Reading a nanobody interface through its mutants

The target is a YokE-like PH domain-containing protein from Bacillaceae.

Target sequence: MNRKITLQQDENVLSSLTGLFESFDGMQNVYFGDLFLTNKRIFVVSNKLINVKVSLWFEGEKVGNVGHSKLIVGEHRITVRWTYKGNLHHFMKTFQQLNVNA

Starting nanobody binder, numbered sequentially along the chain: EVQLLESGGGEVQPGGSLRLSCAASGFTFSSYFMSWYRQAPGKQREWVSTIGRSGSTYYAESVKGRFTISRDNAKNTLYLQMSSLRAEDTAVYYCAKHKSGIVIENGGGGAYWGQGTLVTVKP

Every structure and every shift in binding described here is a computer prediction, not a measurement.

The binder's Y58, in CDR2, rests against the target's Q8 and W57. Does Y58R hurt predicted binding? Yes, it does. The arginine still meets both residues and adds a salt bridge to target E59, while binder S54 loses its packing there. The new charge pair probably cannot make up for an aromatic ring beside the tryptophan. The starting design remains the parent sequence, the best so far and the basis for the next mutant.

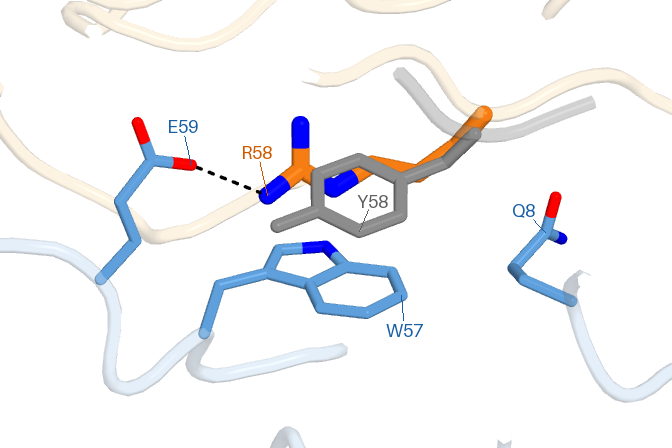
Y58R beside target Q8, W57 and E59, with the old side chain in gray, the new one in orange and target residues in blue. Throughout, dashed lines are the polar contacts of just the one model drawn; some don't hold up in repeat predictions, and the text doesn't count them.

In CDR3, the backbone of binder G101 hydrogen-bonds to target W57 and E61. Suppose we introduce G101D: what happens to predicted binding? It decreases. The bond to W57 survives, but the aspartate now presses against W57 and E61. Placing one negative charge so close to another is the likely cost.

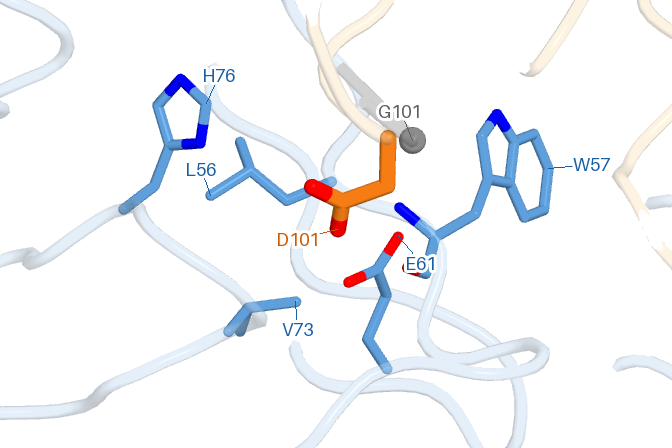
G101D with target W57, E61 and H76.

Binder R53, in CDR2, forms a salt bridge with target E61 and a hydrogen bond to the backbone of G60. Is the R53N mutant predicted to bind worse than the parent sequence? Yes, it is worse. Asparagine only grazes target E59 and G60, apparently too short to replace the arginine's contacts. Elsewhere, binder Y58 gains a hydrogen bond to target E59, and binder S100 loses one to target H76.

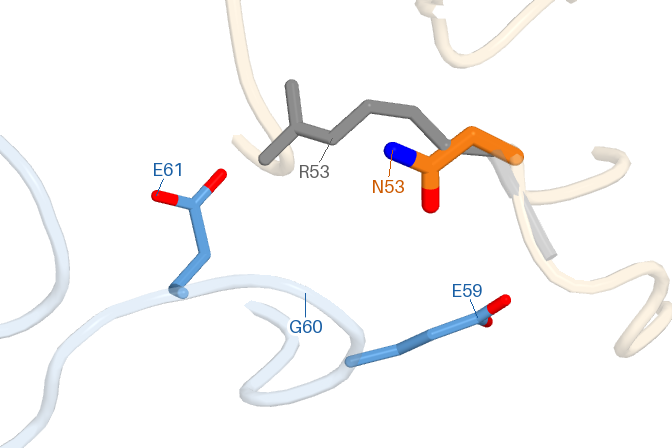
R53N with target E59, G60 and E61.

R53Y replaces the same arginine, the partner of target G60 and E61, with a ring. Is this mutant modelled as a tighter or a looser binder? Neither; it roughly matches the parent sequence, which keeps R53. The tyrosine lies along target E59 and G60, bonds to E59 through its backbone and hydrogen-bonds to E61. Set beside the asparagine result, this suggests that reaching E61 matters more than carrying a positive charge.

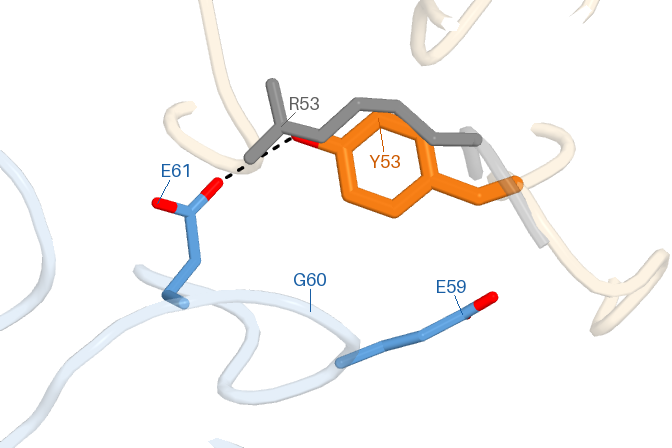
R53Y with target E59, G60 and E61.

Binder F33, in CDR1, sits against target W57 and E59. Would F33M make a stronger or a weaker candidate? Neither; its predicted binding is about equal, and F33 stays. Methionine keeps the W57 contact and gives up E59, so a hydrophobic side chain against the tryptophan may be enough here.

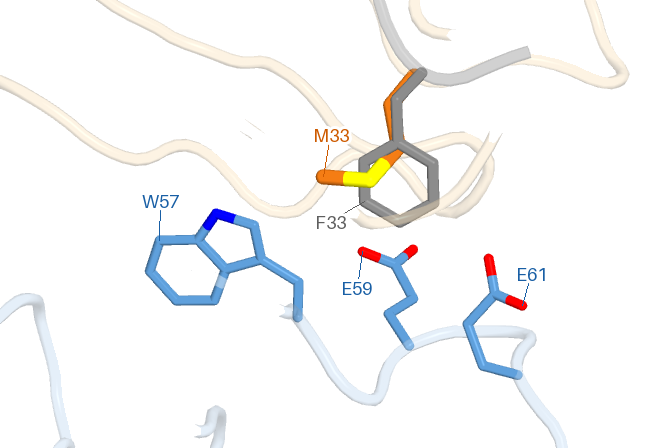
F33M with target W57, E59 and E61.

Binder S54, in CDR2, touches target E59 and hydrogen-bonds to it through the backbone. Does S54R hurt modelled binding? No, it helps, and the change joins the parent sequence. Arginine preserves both contacts and reaches the backbone of the target's last residue, A102. Binder G55 also gains a backbone hydrogen bond to target E59, and the binder's framework E61 pairs with target R3. The longer reach and the extra bond around E59 plausibly explain the gain.

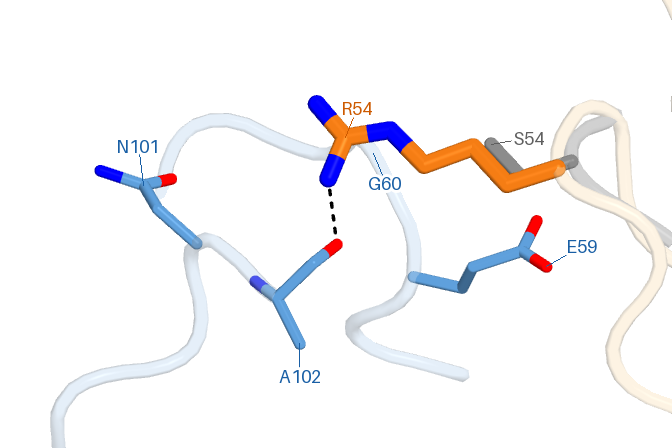
S54R with target E59, G60, N101 and A102.

Binder N106, in CDR3, hydrogen-bonds to the target backbone at N51 and K53. If we make N106Y, how does predicted binding respond? It falls. Tyrosine lies across target N51, V52 and K53 with a main-chain bond to K53, but the asparagine's side-chain bonds are gone, which may be the decisive loss. Next door, binder E105 gains a salt bridge to target K53 and loses contact with F43.

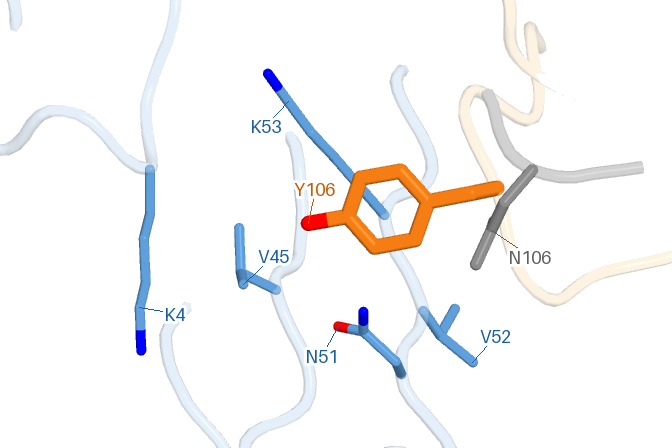
N106Y with target N51, V52 and K53.

N106L puts a leucine in place of that backbone-binding asparagine. Is this mutant expected to bind worse than the parent sequence? Yes, it is also worse. Leucine touches target N51 and K53 and makes the same main-chain bond as tyrosine. Since it is close to asparagine in size, the missing amide seems a better explanation for both results than bulk.

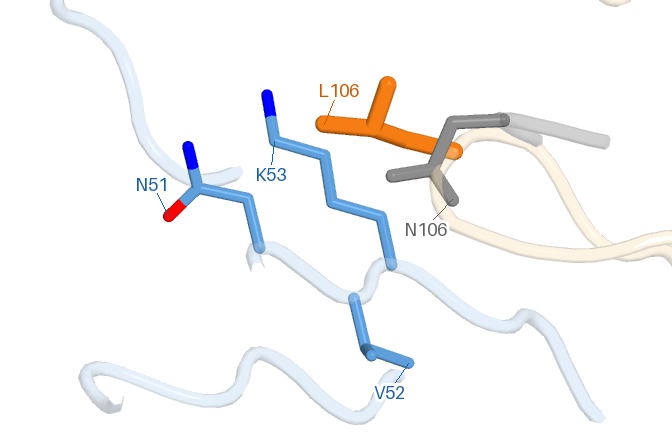
N106L with target N51, V52 and K53.

Binder S56, in CDR2, nestles against target E59 and hydrogen-bonds to it with both side chain and backbone. Is S56H predicted to bind more tightly or more loosely? Neither; it is about level, and S56 is retained. Histidine keeps the packing and the backbone bond but loses the side-chain bond, and binder R53 loses its backbone bond to E59. A new hydrogen bond from binder Y58 to that glutamate may compensate.

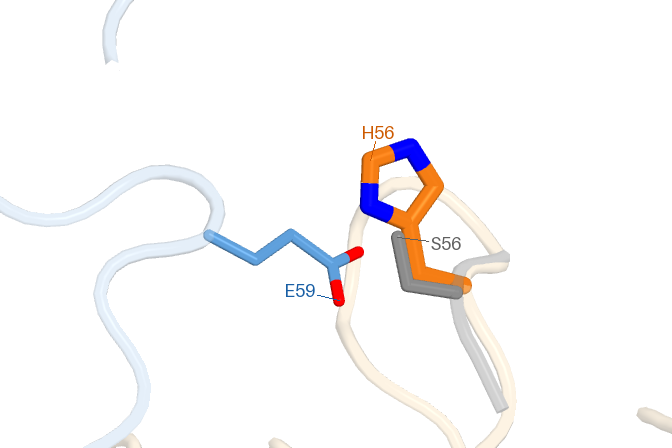
S56H with target E59.

In the parent sequence, binder E105 in CDR3 leans on target F43 and K53 and pairs with the K53 backbone. Would E105Y be a stronger or a weaker candidate? Weaker, by the prediction. Yet the tyrosine keeps those contacts, spreads onto target V54 and S55, and hydrogen-bonds to R41 and S55, so the contacts do not explain the drop. Possibly an acid better suits the neighborhood of the target's positive R41 and K53.

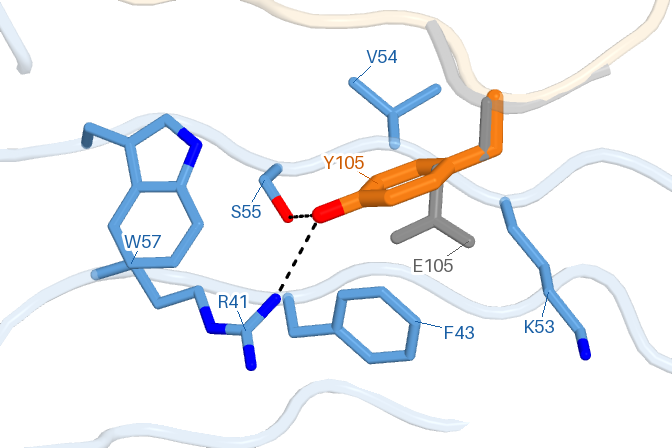
E105Y with target R41, F43, K53 and S55.

Binder Y59, in CDR2, hydrogen-bonds to target Q8 through its backbone. Does Y59F hurt computed binding? No, it is essentially unchanged, and the parent sequence keeps Y59. Phenylalanine makes the same bond, which needs no hydroxyl. The salt bridge between binder E61 and target R3 disappears without evident cost, suggesting that it contributes little.

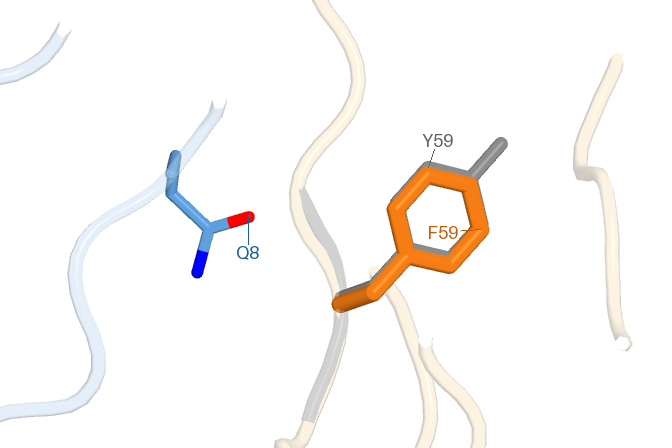
Y59F with target Q8.

Binder S100, in CDR3, only brushes target E61 in the current parent sequence. What happens to predicted binding with S100L? It decreases. The leucine's backbone hydrogen-bonds to target H76, and binder I102 gains contact with target L56, neither of which accounts for a loss. A bulky side chain may be awkward at this point in the loop.

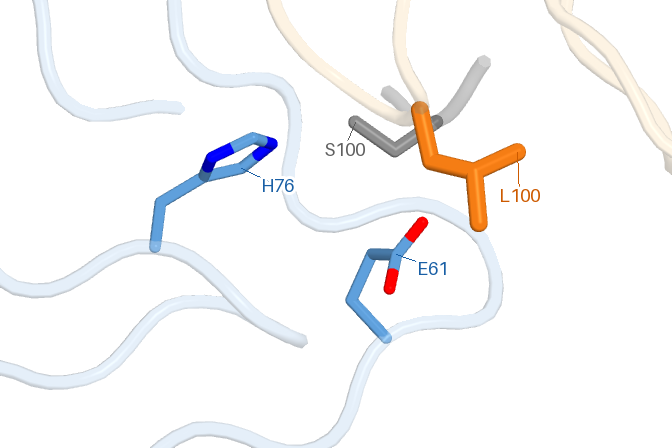
S100L with target E61 and H76.

Y58N sets a small amide where the binder's tyrosine meets target Q8 and W57. Is this mutant a worse binder than the parent sequence in the prediction? Yes, it is. Asparagine still touches both residues, as arginine does in Y58R. Touching them is apparently not enough, and the broad face of the ring may be what counts.

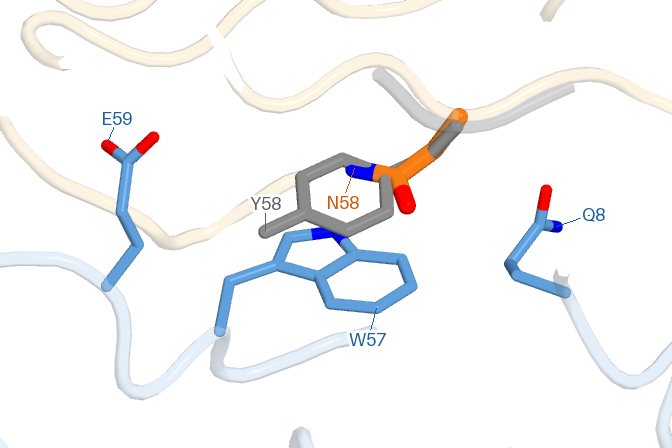
Y58N with target Q8, W57 and E59.

Y58T places a short, branched side chain at the same spot by target Q8 and W57. Is predicted binding tighter or looser than for the parent sequence? Far looser. The binder can no longer be placed reliably on the target, so there are no new contacts to read. The result fits a need for the ring, though it leaves open why threonine costs so much.

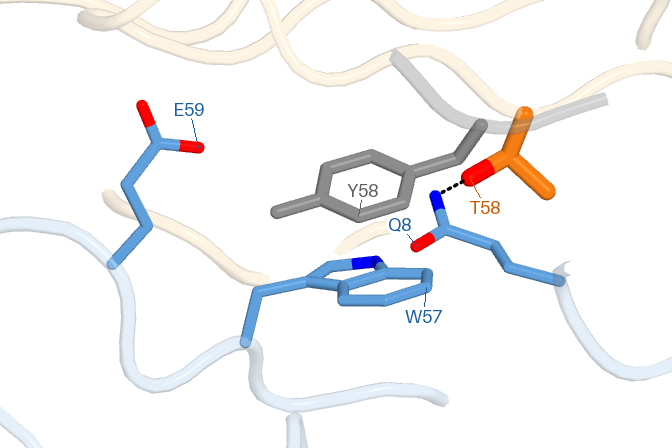
Y58T with target Q8, W57 and E59.

Binder V103, in CDR3, pairs its backbone with target S55 and rests against W57, both in a strand. Would V103Y make a stronger or a weaker candidate? Much weaker, according to the prediction, which yields no trustworthy arrangement of the complex. One possible reason is that tyrosine is too large for the valine's space and disrupts the backbone pairing.

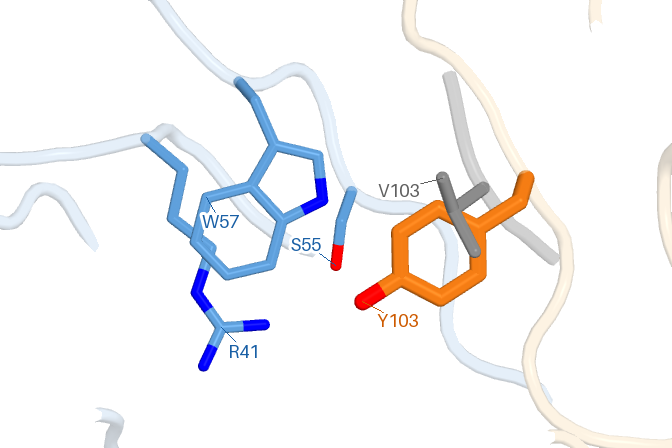
V103Y with target R41, S55 and W57.

Its neighbor, binder I102, contacts target V54 and H76. Does I102R hurt predicted binding? No, it helps, and the parent sequence now carries it along with S54R. Arginine leaves V54, lies against target D25, L56 and H76, and forms a salt bridge with D25. Its long chain probably supplies nonpolar packing while extending to a residue that isoleucine does not reach.

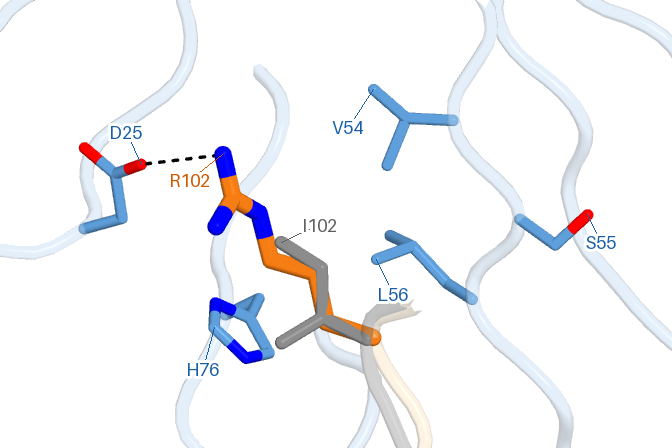
I102R with target D25, V54, L56 and H76.

Suppose R102M now removes the charge that pairs with target D25. What happens to modelled binding? It stays about the same, so R102 is kept. Methionine touches target D25, V54, L56 and H76 without a salt bridge, and binder E105 loses its bridge to target R41. A long, flexible side chain covering this patch therefore seems to matter more than the charge.

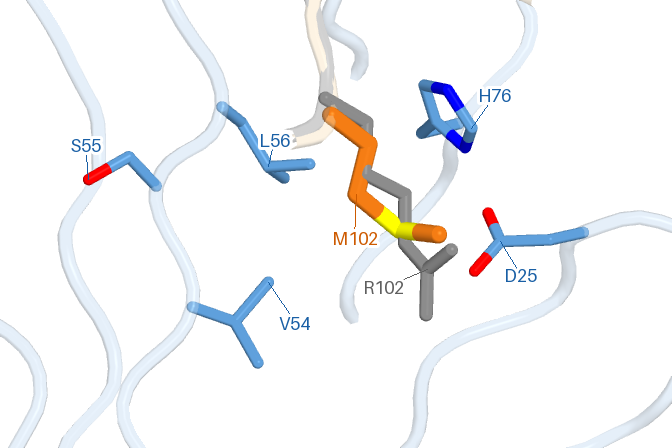
R102M with target D25, V54, L56 and H76.

In this parent sequence, binder S100 hydrogen-bonds to target H76. Is S100G, which removes the side chain, predicted to bind worse? No, it is better, and the change is kept. Glycine makes only glancing contact with target E61 and H76, but binder K99 gains a backbone hydrogen bond to H76, while binder R53 loses its bond to target G60. Together with the leucine result, this suggests that a small, flexible residue lets the loop settle against the target.

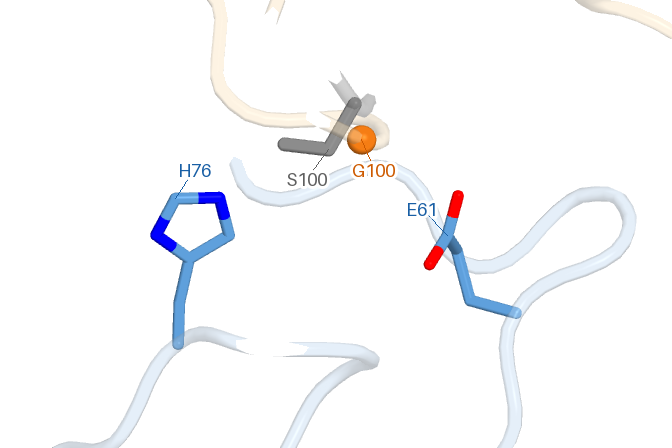
S100G with target E61 and H76.

The best design in the series carries S54R, S100G and I102R. It is predicted to bind far better than the starting design, and its interface is modelled with confidence.

Its sequence: EVQLLESGGGEVQPGGSLRLSCAASGFTFSSYFMSWYRQAPGKQREWVSTIGRRGSTYYAESVKGRFTISRDNAKNTLYLQMSSLRAEDTAVYYCAKHKGGRVIENGGGGAYWGQGTLVTVKP

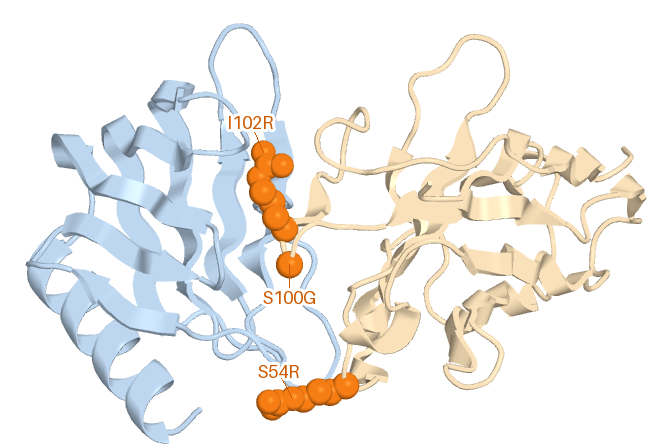
The whole final complex, with the target in pale blue, the binder in pale orange and the side chains that differ from the start as orange spheres.

The predictions favor a binder whose CDR3 runs along the target's strand, with binder G101, V103 and E105 pairing backbone to backbone with target W57, S55 and K53. Within that loop they prefer glycine at 100 and 101, a long side chain such as arginine or methionine at 102, a compact valine at 103, glutamate over tyrosine at 105, and an asparagine at 106 that can bond to the target backbone.

In CDR2, they favor backbone hydrogen bonds from binder positions 53 to 56 around target E59, a side chain at 53 that reaches target E61, arginine at 54, and tyrosine at 58 against target Q8 and W57. Binder positions 33, 56 and 59 each tolerate the one alternative tried. The predictions argue against an acid at 101 beside target E61, bulk at 100 or 103, a short side chain at 53, and giving up the ring at 58 or the amide at 106.